# Editing a small protein binder against YtrA

Target, the HTH-type transcriptional repressor YtrA from Planctomycetota: MLFTIDPSNGVAIYLQIVRQIKFAIAERTLRPGQLLPSVRALSQQMTVNPNTVTRALQDLQAEGIVETLRGKGMVVCDGATATCRVQRKEIIADRIAGVLTEALSAGLSEKEVQQIVSRKLKALEGKVDVISSPAPD

Starting binder, 92 residues: NSEGEYSEEEMKEFRRKYIKALGALEKLYDEAKEEGNKKRMELLEKILSVVASPKFIKNKGKEYARRGIPLEEAIERAKKMISRLKKIAEKV

The predicted pose of the binder on its target:
């Protein structure tokens, strides 16, 4: 599991941690019943303060995504995959809305924005072939 | 106020138990994927897009609280709703 934190993208570090863990759960990289890496391991992997990691894990616990397993750390809750998949769509939609707002504020027309999005999606066609439904292997 | 509303701790417990119950729908989806049952997968995706939404879960808890339903009973009603949805999907 590879974590990437961008301190300059305008998103709080702890929220980036929360989102990346949710995406890992939605993708089944972290499965229900699986232990998360420790606070120390996450802090080292992400190069962030352990207190920031702890806050992120507390938020996930409060949302019912993870729970404490007596003296062993935190585990992914049953049902977390479904709710993280719904949240993934919402998170991505919010990021797209932010980019669209920036583009329109910069003076791009709706038509120009649509053309850019269409070209970028077409350029990505076949390069992001991660299918959650049946895929030929 | 506590009358007609669950406390923050009660709402967290409702959400936790509700999300755990969704595991049954997730398992059925995984089984449908292994079997290649595309119609069941599509139905479950539609169901989960609604009932696994954090907003829907919160609103469901608020509805039960507004009706004066005790937390334990609200959890049982949510589990029954999920069980009925599972049975519907199993017929496809």
């Amino acid at each position: 599991m590879l974590f990437t934190i961008d301190p300059s993208n305008g998103v709080a570090i702890y929220l980036q941690i929360v989102r990346q863990i949710k995406f890992a759960i939605a993708e089944r990289t972290l499965r229900p019943g699986q232990l998360l890496p420790s606070v120390r391991a996450l802090s080292q992997q992400m190069t962030v303060n352990p207190n920031t990691v702890t806050r992120a894990l507390q938020d996930l616990q409060a949302e019912g995504i993870v729970e404490t397993l007596r003296g062993k750390g935190m585990v992914v809750c049953d049902g977390a995959t479904a709710t993280c998949r719904v949240q993934r769509k919402e998170i991505i939609a919010d990021r797209i809305a932010g980019v669209l707002t920036e583009a329109l504020s910069a003076g791009l027309s709706e038509k120009e924005v649509q053309q850019i999005v269409s070209r970028k999606l077409k350029a990505l066609e076949g390069k992001v072939d991660v299918i959650s439904s049946p895929a030929p292997d | 106020n506590s009358e007609g509303e669950y406390s923050e701790e009660e709402m967290k417990e409702f959400r936790r138990k509700y999300i755990k119950a969704l595991g049954a729908l997730e398992k059925l989806y995984d089984e449908a994927k292994e079997e290649g049952n595309k119609k069941r997968m599509e139905l479950l995706e539609k169901i989960l897009s609604v009932v696994a939404s954090p907003k829907f879960i919160k609103n469901k808890g608020k509805e039960y609280a507004r009706r004066g339903i005790p937390l334990e009973e609200a959890i049982e009603r949510a589990k029954k709703m999920i069980s009925r949805l599972k049975k519907i999907a199993e017929k496809v």

The site includes the target's helical residues A62, E63, A80–T83, R85–Q87 and E90, strand residue E67, and loop residues R28, P32, G64, D78 and G79. Every structure and verdict here comes from calculation, with no affinity measured.

On the starting binder's first helix, R15 hydrogen-bonds to the backbone of target A62, and I19 rests against target G64, G79 and T83. Binder E26 hydrogen-bonds to the target backbone at A80–A82, while binder R16 and D30 form salt bridges with target E67 and R28, respectively. Further along the binder, L48 and A52 meet target A82, and P54 meets target Q87.

## Step 1: K60H

What happens when histidine replaces a lysine in the binder's third helix?

Prediction: K60H is expected to be a stronger binder and becomes the running best. Neither side chain holds a steady contact with the target. Binder A52 gains packing against target T83, so the benefit may be indirect.

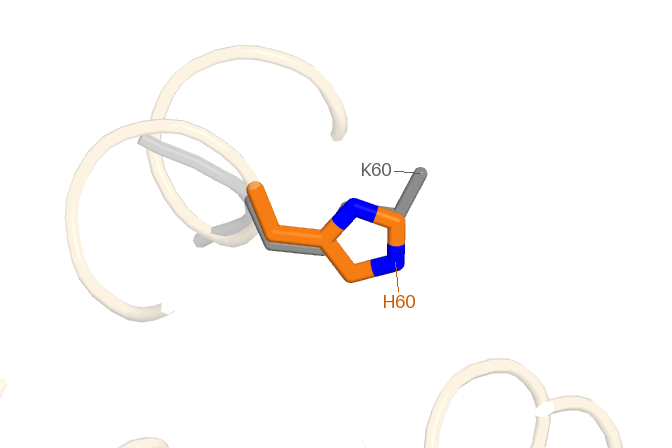
K60H, with no target residue near enough to draw; close-ups show old side chains in gray, new ones in orange and target residues in blue. In every panel, a dashed line is a polar contact in that particular model; the text follows the consensus of the predictions, so the two can differ.

## Step 2: K12R/D30P

How does the first helix respond to an arginine and a proline?

Prediction: The pair is strongly disfavored by the calculation. Binder K12 only grazes target A62, whereas D30 pairs with target R28, and the variant has no reliable docking position. Proline removes that negative charge and tends to disrupt helices, making it the likelier cause, though the edits are not separated.

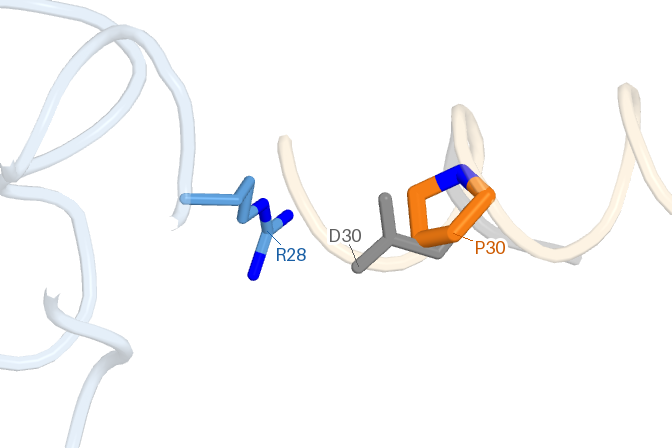
D30P near target R28, with the variant laid onto the earlier pose.

## Step 3: S53W

What does tryptophan do in the loop after the binder's second helix?

Prediction: S53W is predicted to bind much worse. The serine lightly brushes target V86 and E90; with tryptophan, the binder cannot be placed confidently. The large ring may not fit this turn.

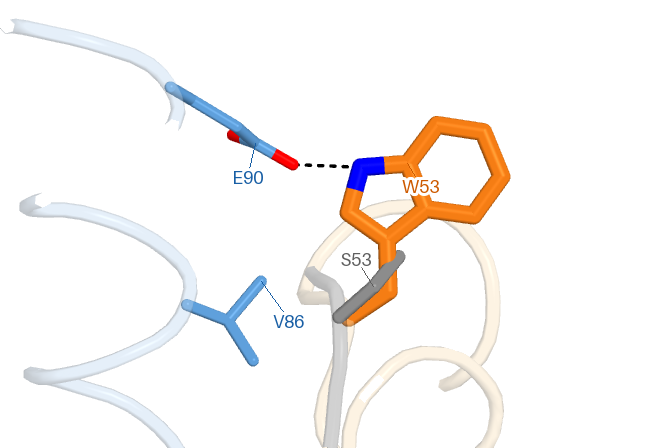
S53W with target V86 and E90.

## Step 4: A52Q

How does a longer, polar side chain fare in the second helix?

Prediction: The predicted effect of A52Q is strongly negative. Binder A52 nestles against target A82 and T83, and its backbone hydrogen-bonds to T83. Glutamine yields no dependable complex, perhaps because it pushes these closely spaced surfaces apart.

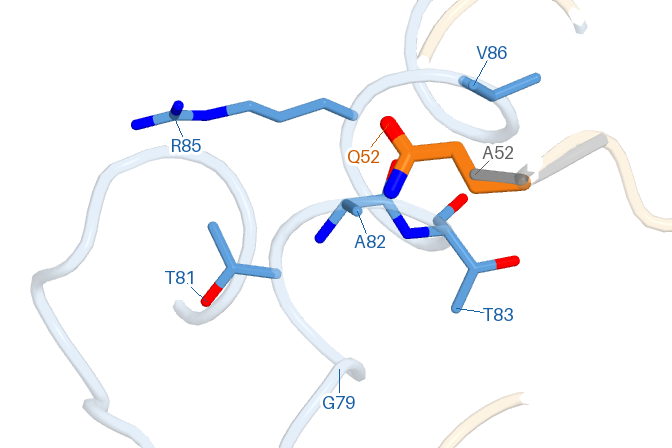
A52Q laid onto the earlier pose, with target G79, T81, A82, T83, R85 and V86.

## Step 5: A52V

What about a compact, nonpolar replacement at the same position?

Prediction: A52V is expected to be a far weaker binder. Alanine's fit against target A82 and T83 again gives way to an uncertain placement. Since polar and nonpolar replacements both suffer, size is the likely problem. Valine also suits helices less well than alanine.

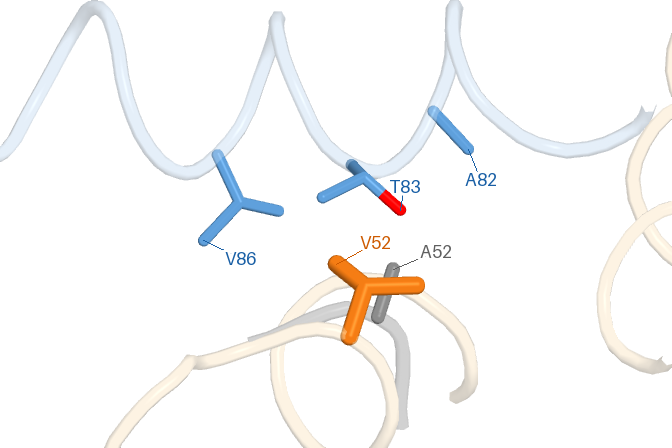
A52V with target A82, T83 and V86.

## Step 6: A24S/L48M

What follows from serine in the first helix and methionine in the second?

Prediction: The pair is favored by the calculation and becomes the running best, joining K60H. Binder position 24 has no lasting target contact before or after. M48 leans on target A82 as leucine did, and binder E26 gains a salt bridge with target R28. Flexible methionine may let the surfaces settle together, but neither edit can be credited alone.

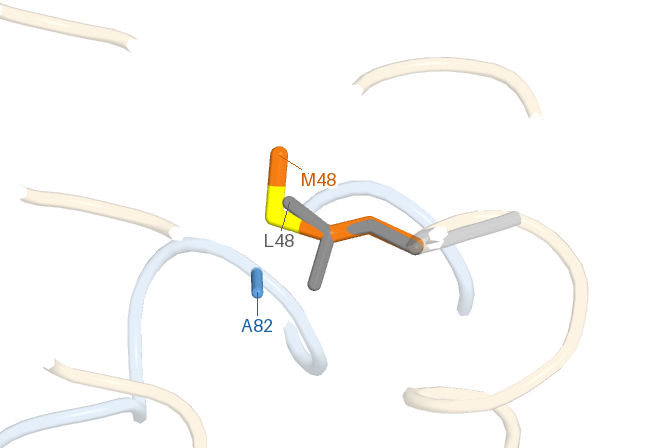
L48M with target A82.

## Step 7: K12L/R16K/L22K

What happens when charged and nonpolar side chains are rearranged along the first helix?

Prediction: This variant is predicted to bind far worse. In the running best, all three positions make only glancing contact: K12 with target A62, R16 now with target E67, and L22 with target G79 and A82. No convincing complex emerges after the edits. A charge at 22 may be costly in nonpolar surroundings, but these light contacts do not settle the cause.

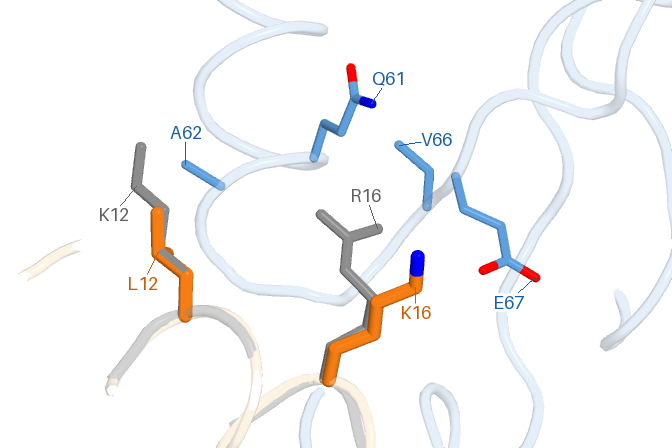
R16K and K12L laid onto the earlier pose, with target Q61, A62, V66 and E67.

## Step 8: E26Y/D30V

How does the binder fare with tyrosine and valine replacing two acids?

Prediction: The predicted effect is negative and large. Binder E26 and D30 both pair with target R28, and E26 also hydrogen-bonds to the backbone of target T81 and A82. The variant has no trustworthy docking position, plausibly because R28 loses both partners and tyrosine cannot reproduce those hydrogen bonds.

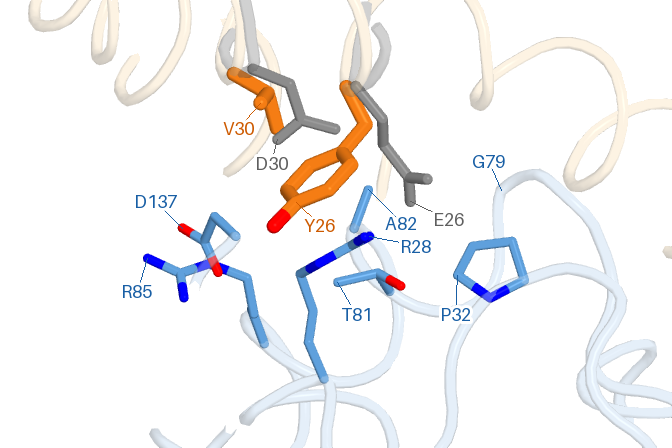
E26Y and D30V with target R28, P32, G79, T81, A82, R85 and D137.

## Step 9: K20Q/D30V/A52T

What comes of neutralizing two charges and placing threonine at 52?

Prediction: The calculation heavily disfavors this combination. In the running best, binder K20 forms a salt bridge with target E67, and binder D30 with target R28. The edits remove both charges and add a branched side chain beside target A82 and T83, leaving the placement unresolved. Any could contribute, although threonine's resemblance to valine recalls step 5.

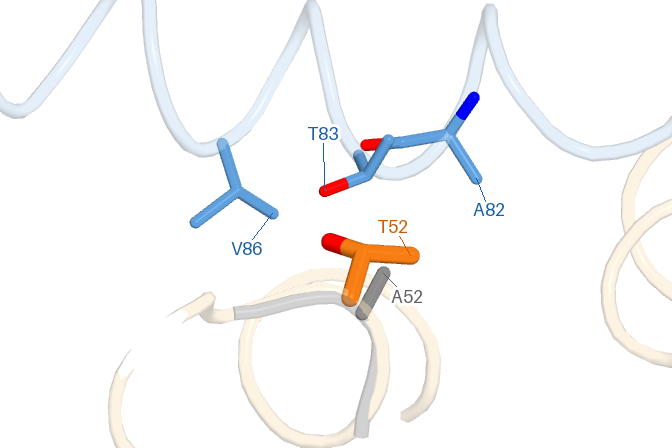
A52T laid onto the earlier pose, with target A82, T83 and V86.

## Step 10: S2P/E3P/R84S

What do two prolines near the binder's N-terminus and a serine in its fourth helix do?

Prediction: The variant is expected to be a stronger binder, and all three edits enter the running best. None of these positions steadily touches the target before or after. Binder R16 regains its salt bridge with target E67, but the contacts do not explain how such remote edits help.

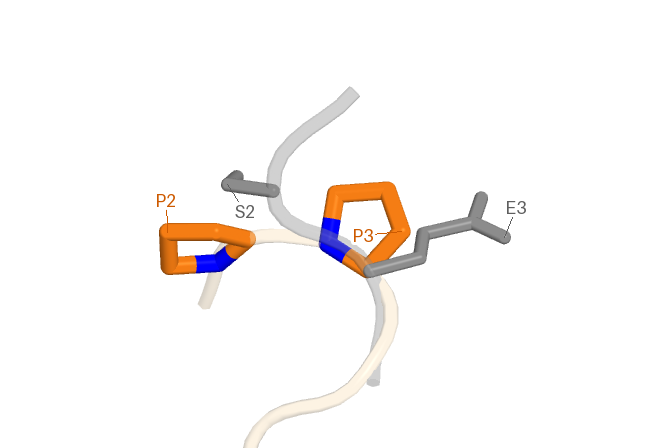
S2P and E3P, with no target residue near enough to draw.

## Step 11: L22F

What happens when a first-helix leucine becomes aromatic?

Prediction: L22F is predicted to bind much worse. Leucine skims target G79 and A82, while phenylalanine packs against both. However, binder E26 loses a hydrogen bond that it makes to the G79 backbone in the running best. The ring may gain its contact by disturbing this polar fit.

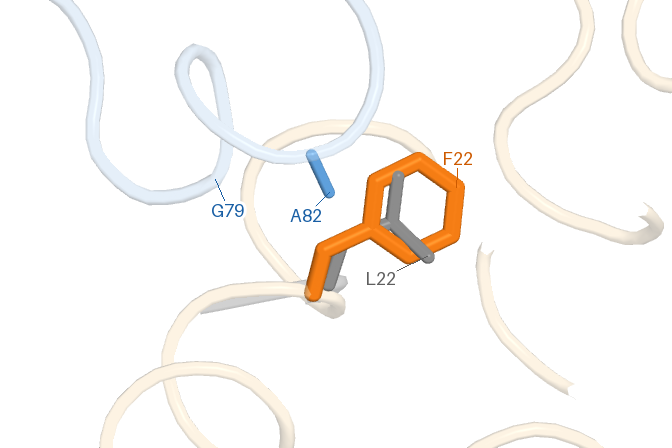
L22F with target G79 and A82.

## Step 12: G23Y

How does tyrosine fare in place of the neighboring glycine?

Prediction: G23Y has a strongly negative predicted effect. Glycine scarcely meets target D78 and G79, whereas tyrosine presses against both and reaches target P32. The hydrogen bond from binder E26 to target G79 disappears again, suggesting that bulk here keeps the helix from seating properly.

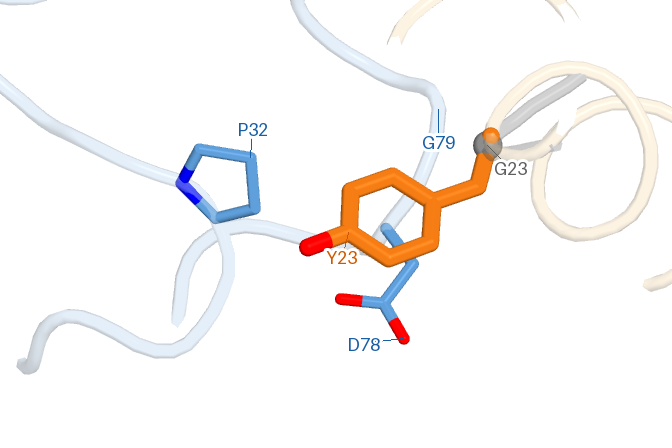
G23Y with target P32, D78 and G79.

## Step 13: E26Q

What changes when glutamate gives way to an amide of similar size?

Prediction: E26Q is expected to be a much weaker binder. Binder E26 pairs with target R28 and hydrogen-bonds to the backbone of target G79, T81 and A82; with glutamine, no reliable arrangement is found. Because the shape hardly changes, the carboxylate itself appears important. It supplies a negative charge and two hydrogen-bond acceptors near the start of a target helix, where backbone NH groups typically need partners.

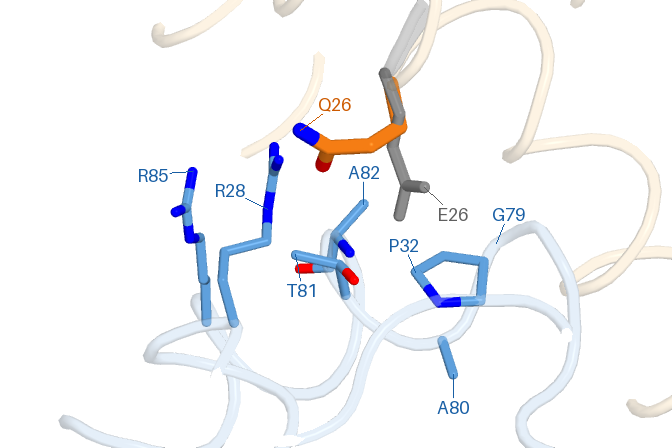
E26Q with target R28, P32, G79, A80, T81, A82 and R85.

## Step 14: I19M/K20R/P54T

How do two chemically conservative swaps fare alongside a proline replacement?

Prediction: Together they are predicted to bind far worse. Binder I19 covers target G64, G79 and T83, K20 pairs with target E67, and P54 rests on target Q87. The variant cannot be positioned with confidence. Arginine keeps the charge, so altered shape or the loss of proline's rigidity may be responsible, but no edit is isolated.

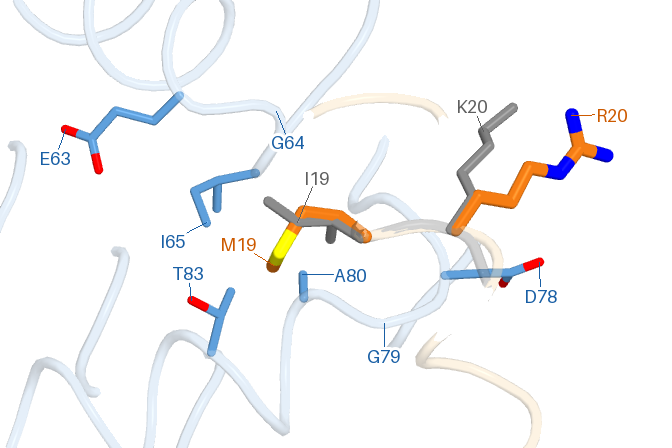
I19M and K20R laid onto the earlier pose, with target E63, G64, I65, D78, G79, A80 and T83.

## Step 15: K12I/I19Y/S49V

What follows from adding an aromatic ring and two branched side chains?

Prediction: The set is strongly disfavored by the calculation, and its placement is uncertain. Binder K12 and S49 lie at the margins, just reaching target A62 and V86, respectively. I19 sits directly against target G64, G79 and T83. Isoleucine may match that surface better than either tyrosine or methionine, though both replacements come with other edits.

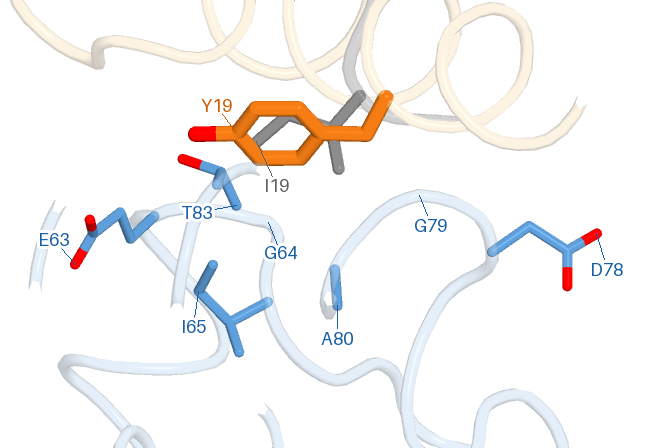
I19Y with target E63, G64, I65, D78, G79, A80 and T83.

## Step 16: Y29K/K33D

What happens with a new lysine and a charge reversal late in the first helix?

Prediction: The predicted effect is sharply negative, with no credible complex. Binder Y29 only brushes target R85, and K33 has no persistent target contact. Lysine at 29 could repel R85, but the sparse contacts leave so large a loss unexplained.

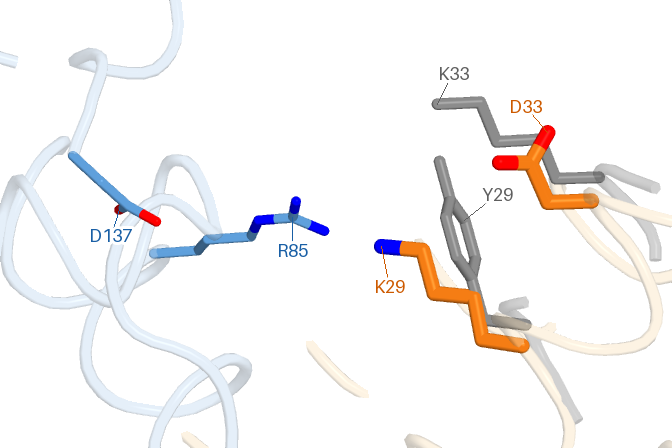
Y29K and K33D with target R85 and D137.

## The resulting design

The overall best comes from step 10. It carries S2P/E3P/A24S/L48M/K60H/R84S, has a confidently modelled interface, and is predicted to bind far better than the start.

Final sequence: NPPGEYSEEEMKEFRRKYIKALGSLEKLYDEAKEEGNKKRMELLEKIMSVVASPKFIKNHGKEYARRGIPLEEAIERAKKMISSLKKIAEKV

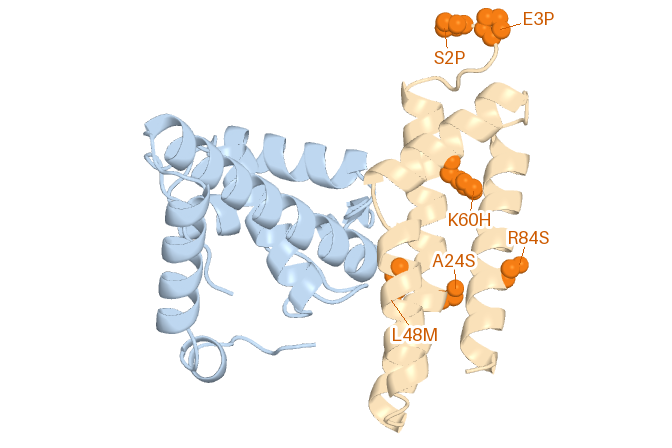
The final complex, with the target pale blue, the binder pale orange and side chains that differ from the start as orange spheres.

## What this target wants

The predictions favor glutamate at binder position 26, where it can engage both target R28 and the backbone around G79–A82. The favored design also places D30 by target R28, positive R16 and K20 by target E67, and R15 by target A62 and E63. These other charges are never tested singly.

Nonpolar contact comes from binder I19 against target G64, G79 and T83, M48 against target A82, and P54 against target Q87. Binder position 52 favors alanine, probably because its small size lets the backbone reach target T83.

The calculations argue against neutralizing binder E26, enlarging A52, or putting aromatic rings at binder positions 22, 23 and 53, even where a ring adds contact. The favored edits mostly lie away from the interface and preserve its existing chemistry.